The target is the bacterial tyrosine recombinase XerD.

Target sequence: MTDYLFGNFTFQNLGLLITLYTGMRIGEVSALKWYDVDLVEGVFHVDATIQRIYFFDEEEGKKRTKVIMDSAKTINSTRDIPISKKLLPILKSVKKVVNDDFFVLSNGPKPIEPRTYRNYYKKVLDKLNIRRIKFHGLRHTFATYLIEGGADVKTTSVLLGHSKTSITMDIYVHPNMQQKRSAIDKFLK

Starting minibinder sequence: DEEEKYEEERDIADISIYLTMYRVAKRKGDIEGEEYAKAVLDEMKEEMPERFEKGMAYFKKYYQ

Co-folded model of the target and the binder:
Amino acid sequence: MTDYLFGNFTFQNLGLLITLYTGMRIGEVSALKWYDVDLVEGVFHVDATIQRIYFFDEEEGKKRTKVIMDSAKTINSTRDIPISKKLLPILKSVKKVVNDDFFVLSNGPKPIEPRTYRNYYKKVLDKLNIRRIKFHGLRHTFATYLIEGGADVKTTSVLLGHSKTSITMDIYVHPNMQQKRSAIDKFLK
Amino acid sequence: DEEEKYEEERDIADISIYLTMYRVAKRKGDIEGEEYAKAVLDEMKEEMPERFEKGMAYFKKYYQ
Repeated sequence: MTDYLFGNFTFQNLGLLITLYTGMRIGEVSALKWYDVDLVEGVFHVDATIQRIYFFDEEEGKKRTKVIMDSAKTINSTRDIPISKKLLPILKSVKKVVNDDFFVLSNGPKPIEPRTYRNYYKKVLDKLNIRRIKFHGLRHTFATYLIEGGADVKTTSVLLGHSKTSITMDIYVHPNMQQKRSAIDKFLK
Repeated sequence: DEEEKYEEERDIADISIYLTMYRVAKRKGDIEGEEYAKAVLDEMKEEMPERFEKGMAYFKKYYQ
């Protein structure tokens, strides 16, 4: 899959590459804008998510849905993820010609919502005749590669943005950016 | 509803990730990593016992 994605540029294929090298959740990659791709610091700023919510419309007396963009609301969900050495050349080339205010997946002012993007991912798997795995399986693969490569669990957890951990566990050790970058670079081939 | 189901699937996947990290840390003799992963799993079990059991089942089916 990675060889196909590198060899067949689209903004949606770039989003799959970003997911594979960062472990972002689908709502997070859907919310990613070009100004979140920080080539000066060499990081992705993960600070927002897109999701569809359900609510009861009291004026109409029925359930409705809408798509929202929401800030990452927990201490551990907002994070900076180092840009892998594999992604850096393609991001440098593309970012020369994009609008910082645009969403990465659409390269436009409107996002591609998670359901639509999940369907795109399924089509890529079908096109490549790859066994279907759920989109969050990409996040699991990222974590597995880091840990099998020798990254410590705490560093991997911080990169993944697992916000359900206790405050006690959160205050013991905070990996610095060099530790995060080393873990990512060991993952790269 | 679909939002609740999607949120549950997300939590199940995260539990499965920590189970994988726990197993790999244990296999490699990473005592600090093993203890950290176990602490997170114990907290998830306490906070969301039903989703934790589903995460255990999911992990056994796909990653064990």

All structures here were predicted by computer, and each outcome was calculated from the modelled interface rather than measured.

## Trial 1: E3R, T20K, E43V

Together, E3R and T20K in helix 1 and E43V in helix 2 were predicted to be harmful, so the starting design remained the running best. R3 left the target's R52 and Y54 for I53 and a salt bridge with D70. K20 paired with target E148 but lost threonine's hydrogen bond to H140, while V43 could not hydrogen-bond to the backbone of target S166. The new charge pairs apparently did not cover these losses, though no single mutation could be blamed.

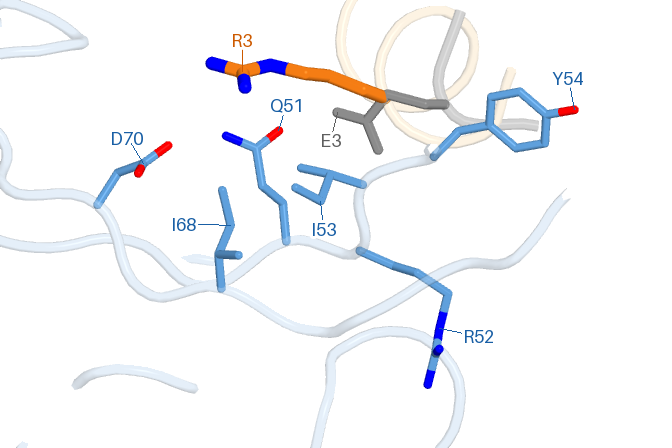
E3R beside target R52, I53, Y54 and D70, with the old side chain in gray, the new one in orange and target residues in blue. The close-ups each come from a single predicted structure, whose polar contacts are dashed; the text follows the consensus of the predictions, so the two can differ.

## Trial 2: R10D

R10D, in helix 1, was expected to help and became the running best. The arginine had placed its positive charge close to the target's R25. Aspartate stayed against R25 without forming a salt bridge, so relief of repulsion was the likely benefit. Elsewhere, binder E43 gained a hydrogen bond to target S166, and binder E47 a salt bridge with target K164.

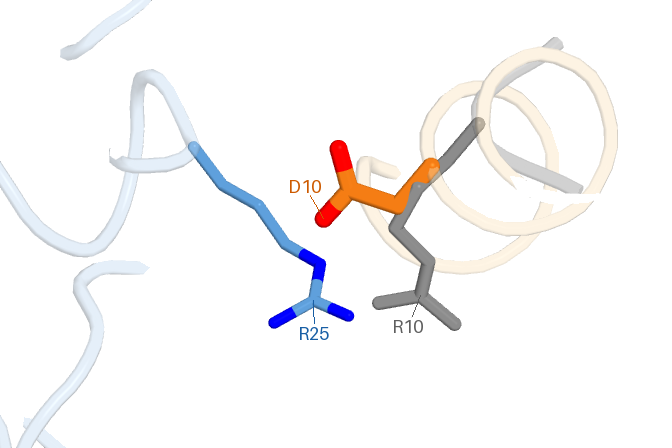
R10D next to target R25.

## Trial 3: T20S

The helix 1 mutation T20S was predicted to be harmless but offered no clear gain, and it was not kept. Serine preserved the hydrogen bond to target H140 while giving up threonine's packing against that residue. This suggested that the extra methyl group mattered little.

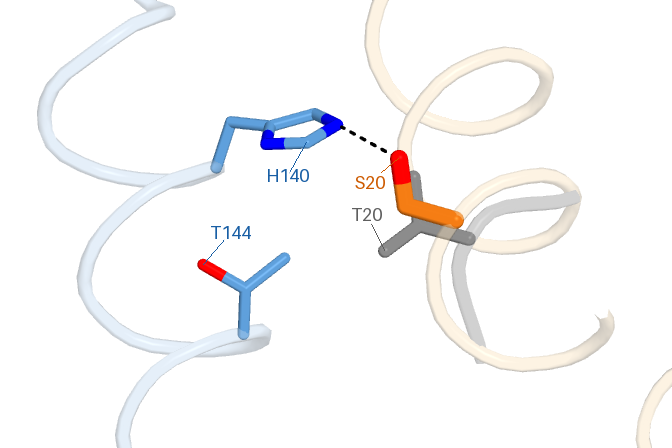
T20S with target H140 and T144.

## Trial 4: Y6E, D14E, R27K

Combining Y6E, D14E and R27K in helix 1 was expected to hurt, and all were discarded. Y6 had only grazed target R115, whereas E6 formed a salt bridge with R118. E14 retained the bridges to target R25 and R139 and the hydrogen bond to H162, but no longer rested against that histidine. K27 lost arginine's salt bridge with target E148. The cost plausibly came from position 14, position 27 or both.

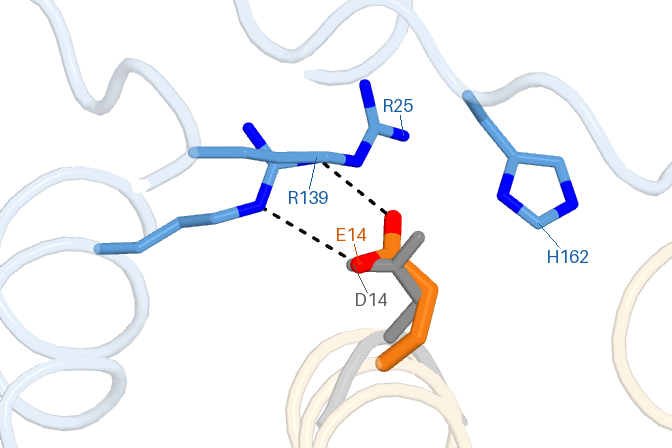
D14E among target R25, R139 and H162.

## Trial 5: I17D

I17D, midway along helix 1, was predicted to be very harmful and was dropped. Isoleucine had lain against the target's R139 and H140. Aspartate made a salt bridge with R139 and hydrogen bonds to target H136 and H162, while binder Y36 lost its hold on target S157. Burying a carboxylate means stripping away its water, and the new polar contacts probably could not repay both that cost and the lost hydrophobic packing.

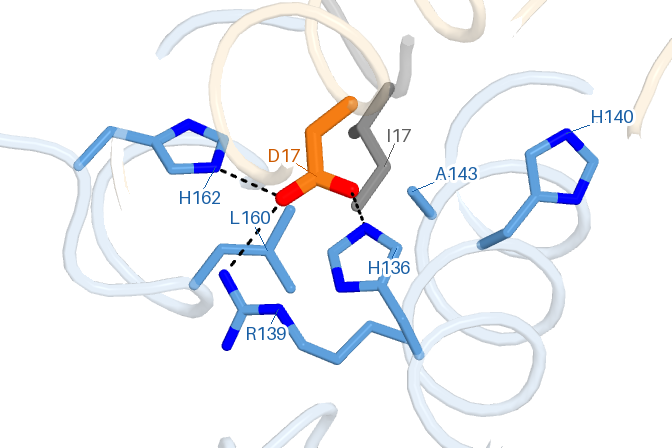
I17D surrounded by target H136, R139, H140 and H162.

## Trial 6: Y6E, A13G

The helix 1 pair Y6E and A13G was predicted to be helpful, and both joined R10D in the running best. E6 again replaced a marginal contact at target R115 with a salt bridge to R118. A13 had sat against target H136, whereas glycine only brushed H136 and H140. The salt bridge was the more obvious explanation, but neither mutation was tested alone.

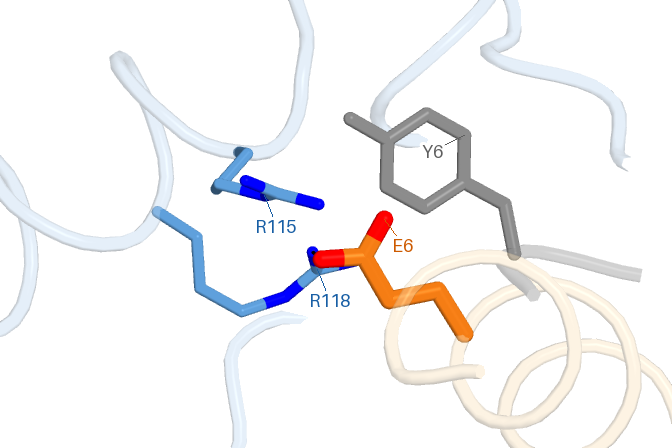
Y6E near target R115 and R118, with the old binder laid onto the new pose.

## Trial 7: E3D, M21I, K28R

E3D, M21I and K28R, all in helix 1, were predicted to be neutral as a set, leaving the running best unchanged. D3 stayed against target R52 and Y54, shedding both a salt bridge with R115 and an unfavorable approach to E113. I21 still met target I147 and V153 but not T156. R28 kept the hydrogen bonds to the backbone of target I147 and E148 and added contact with G150. Small gains and losses may have cancelled.

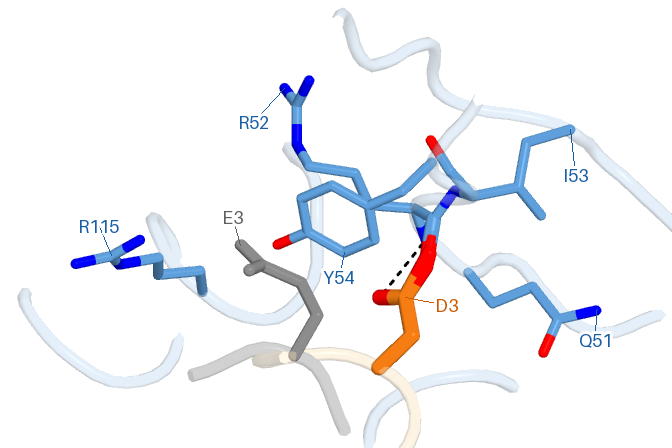
E3D alongside target R52, Y54 and R115.

## Trial 8: I17G

I17G was expected to hurt badly and was rejected. Isoleucine had nestled against target H136, R139 and H140, but with glycine the binder could not be placed reliably, so there were no new contacts to interpret. Glycine removes the hydrophobic side chain and also tends to loosen a helix, and either effect could have contributed.

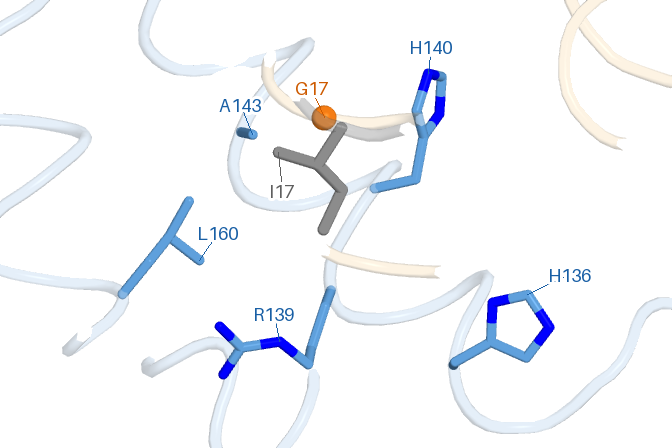
I17G with target H136, R139, H140, A143 and L160.

## Trial 9: E3S, V24I, A39K

E3S and V24I in helix 1, with A39K in helix 2, were expected to help, and all entered the running best. S3 hydrogen-bonded to the backbone of target R52 and stayed against Y54, which binder E2 now also contacted. Removing the charge at position 3 cost the bridge to target R115 but ended the like-charge approach to E113. I24 brought a larger hydrophobic group to valine's partners, target I147 and E148, while K39 made no lasting contact. The credit could not be divided among them.

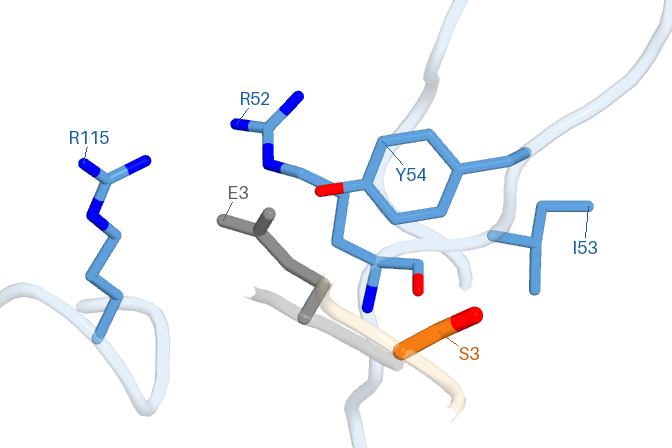
E3S beside target R52, I53, Y54 and R115.

## Trial 10: E9D, R23K

Making E9D and R23K in helix 1 was predicted to be harmless, without improving on the running best. The shorter acid at position 9 switched its salt bridge from target R118 to K134, seemingly an even trade. Neither arginine nor lysine at position 23 engaged the target consistently.

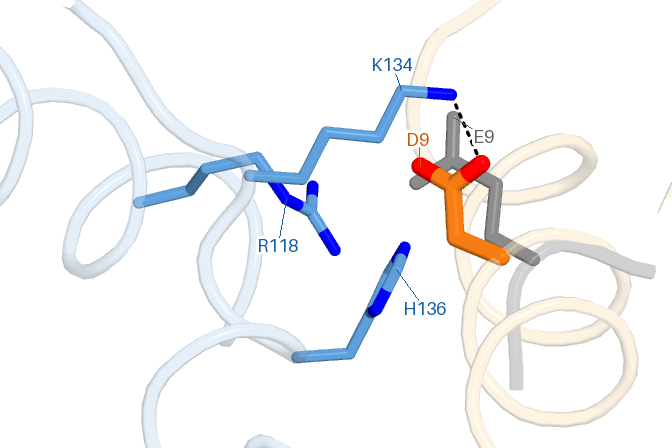
E9D with target R118, K134 and H136.

## Trial 11: I17S, M21W

I17S and M21W, a turn apart in helix 1, were predicted to be strongly harmful and were not retained. Serine hardly reached target H140 and lost isoleucine's contact with R139. Tryptophan kept methionine's partners, target I147, V153 and T156, and added A143, L160 and H162. Given the earlier results at position 17, losing isoleucine was the likely cause, although the bulky tryptophan may have carried its own cost.

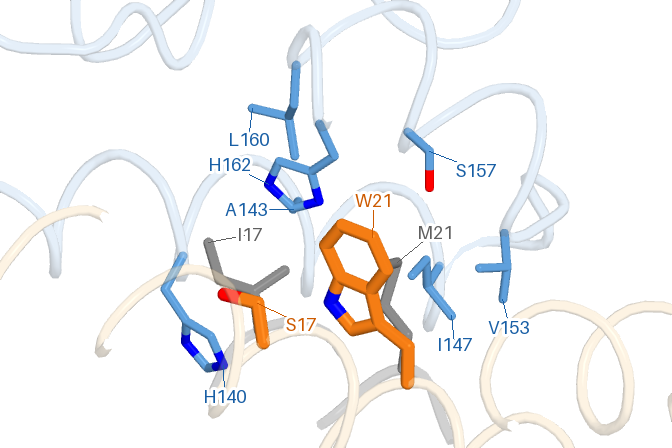
M21W and I17S amid target H140, A143, I147, V153, L160 and H162.

## Trial 12: E9D, K28H

Pairing E9D with K28H in helix 1 was expected neither to help nor to hurt, so the running best stood. D9 again exchanged target R118 for K134. H28 still leaned on target E148 but lacked lysine's hydrogen bonds to the backbone of I147 and E148, which suggested that those bonds were dispensable here.

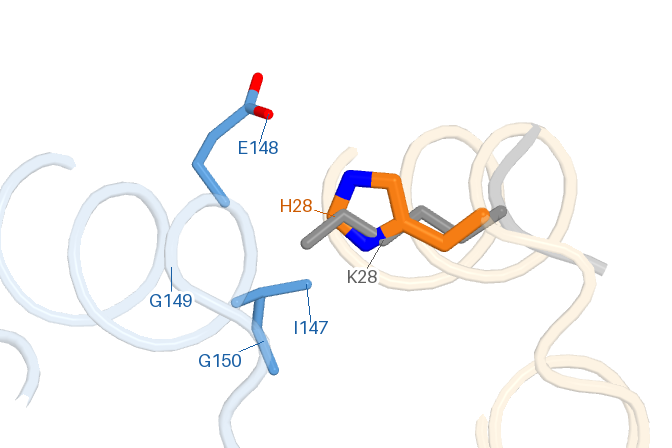
K28H near target I147, E148, G149 and G150.

## Trial 13: E9Y, Y36L

E9Y in helix 1 and Y36L in helix 2 were predicted to be harmless overall, though neither was adopted. Y9 gave up the salt bridge with target R118 and only skimmed H136. L36 held on to target V153 and K154 and traded S157 for M169 and Y172. Either the lost contacts were minor or the new packing made up for them.

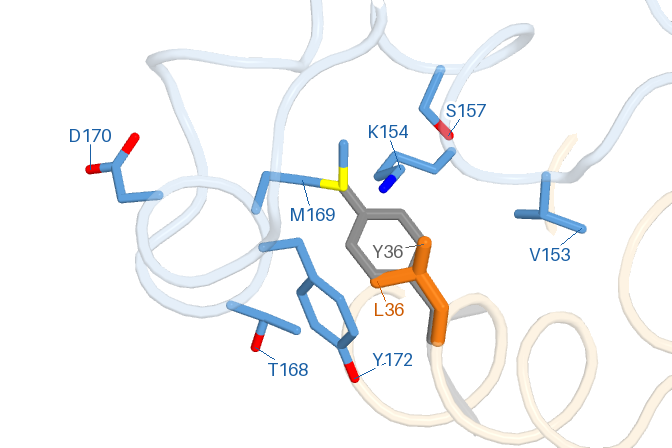
Y36L among target V153, K154, S157, M169 and Y172.

## Trial 14: S3E, G13E, D14E

Introducing S3E, G13E and D14E into helix 1 was predicted to be harmful, and the set was dropped. E3 stayed against target Y54 but lost the hydrogen bond to the R52 backbone. E13 settled against target H136, while binder Y58 lost contact with that histidine. E14 bridged to target R139 but no longer to R25. D14E had also been part of the setback in trial 4, hinting that the shorter acid fitted better, though it was never isolated.

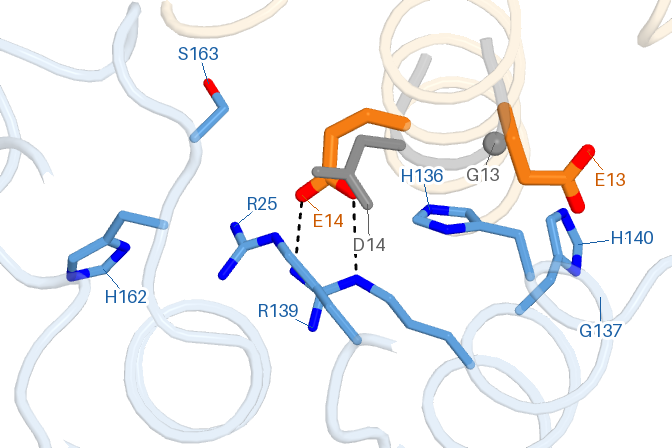
D14E and G13E with target R25, H136, R139 and H162.

## Trial 15: E6F, I24G

The helix 1 mutations E6F and I24G were expected to hurt and were not carried forward. F6 spread over target I26, P114, R115 and R118 at the price of the R118 salt bridge. G24 kept only a faint contact with target I147 and none with E148, and binder R27 also lost its bridge to E148. The aromatic contacts apparently did not offset the missing charge pairs and isoleucine packing.

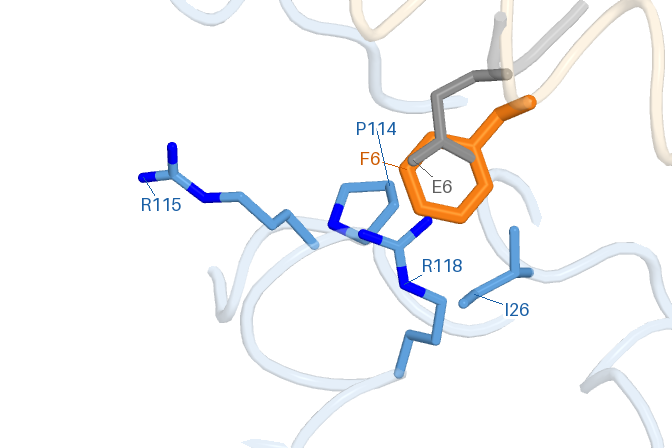
E6F beside target I26, P114, R115 and R118.

## Trial 16: I17G, K28G

I17G with K28G was predicted to be severely harmful, and the running best was retained. I17 had covered target R139 and H140, and K28 had bonded to the backbone of target I147 and E148. With both side chains gone from helix 1, no trustworthy binding arrangement emerged. I17G alone had done the same in trial 8, so it was probably sufficient here.

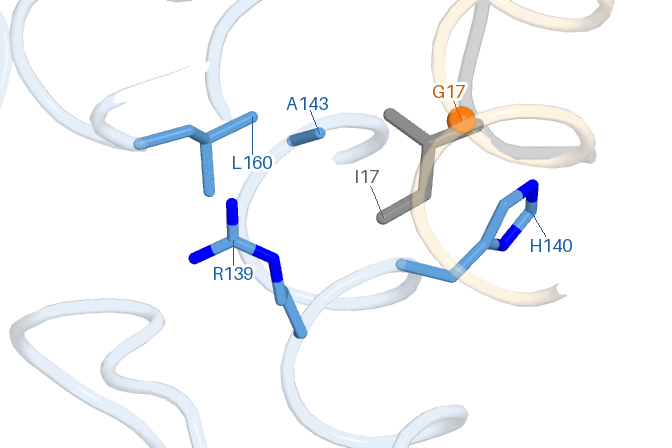
I17G with target R139, H140, A143 and L160.

## Trial 17: Y36H, Y58L

Y36H in helix 2 and Y58L in helix 3 were expected to hurt, and neither was kept. H36 touched target V153 and hydrogen-bonded to S157, but lacked tyrosine's packing against K154 and S157. Y58 had rested on target K134 and H136, whereas leucine found no stable partner. Binder E2 and S3 also lost contacts with target Y54 and R52, respectively. Either smaller side chain could have been responsible.

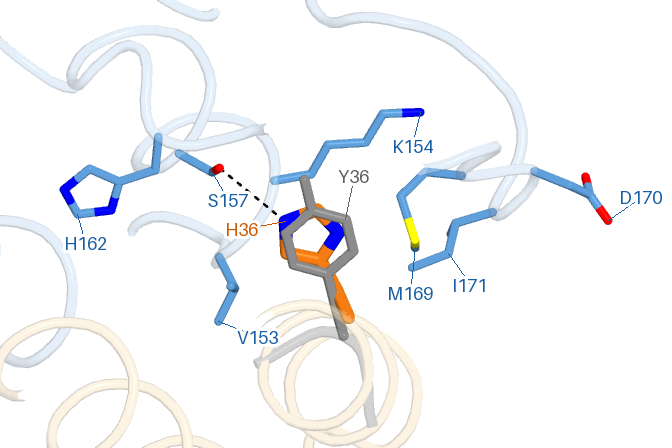
Y36H near target V153, K154 and S157.

## What the predictions favor

The best design overall came from trial 9 and carried E3S, Y6E, R10D, A13G, V24I and A39K. It was predicted to be far better than the start, with a confidently modelled interface.

Final sequence: DESEKEEEEDDIGDISIYLTMYRIAKRKGDIEGEEYAKKVLDEMKEEMPERFEKGMAYFKKYYQ

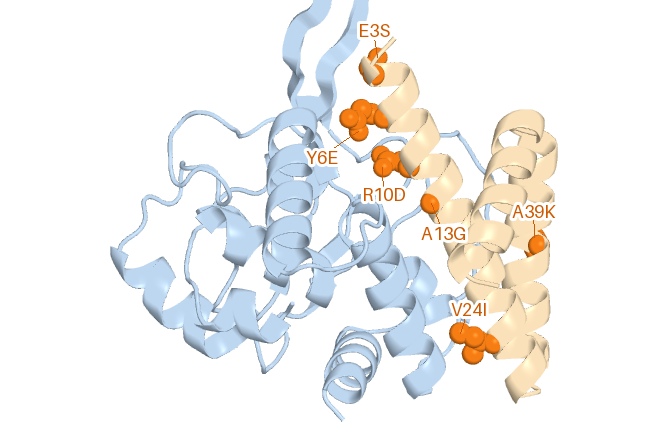
The final complex, with the target in pale blue, the binder in pale orange and side chains that differ from the start as orange spheres.

Helix 1 carried most of the interface. Above all, the predictions favored a hydrophobic side chain at binder position 17, here isoleucine against target R139 and H140. Further along, binder M21 and I24 supplied nonpolar contact around target I147, while Y18 and T20 hydrogen-bonded to target S157 and H140. From the other helices, binder Y36 lay against target V153, K154 and S157, Y58 against K134 and H136, and Y63 against H140. Y18 and Y63 were never varied.

The predictions also favored acids facing the target's arginines: binder D10 by R25, D14 with R25 and R139, and E6 with R118. Binder R27 provided the opposite pairing with target E148, and the small, neutral S3 reached the backbone of target R52. Of the retained mutations, only R10D was tested alone. Binder positions 9 and 28 tolerated several side chains, and serine could stand in at 20.

The clearest things to avoid were aspartate, serine or glycine at binder position 17 and a positive charge beside target R25. Combined mutations argued more tentatively against lengthening D14, stripping the side chain from 24 or giving up Y58. Extra contacts, whether salt bridges or aromatic packing, did not by themselves improve predicted binding.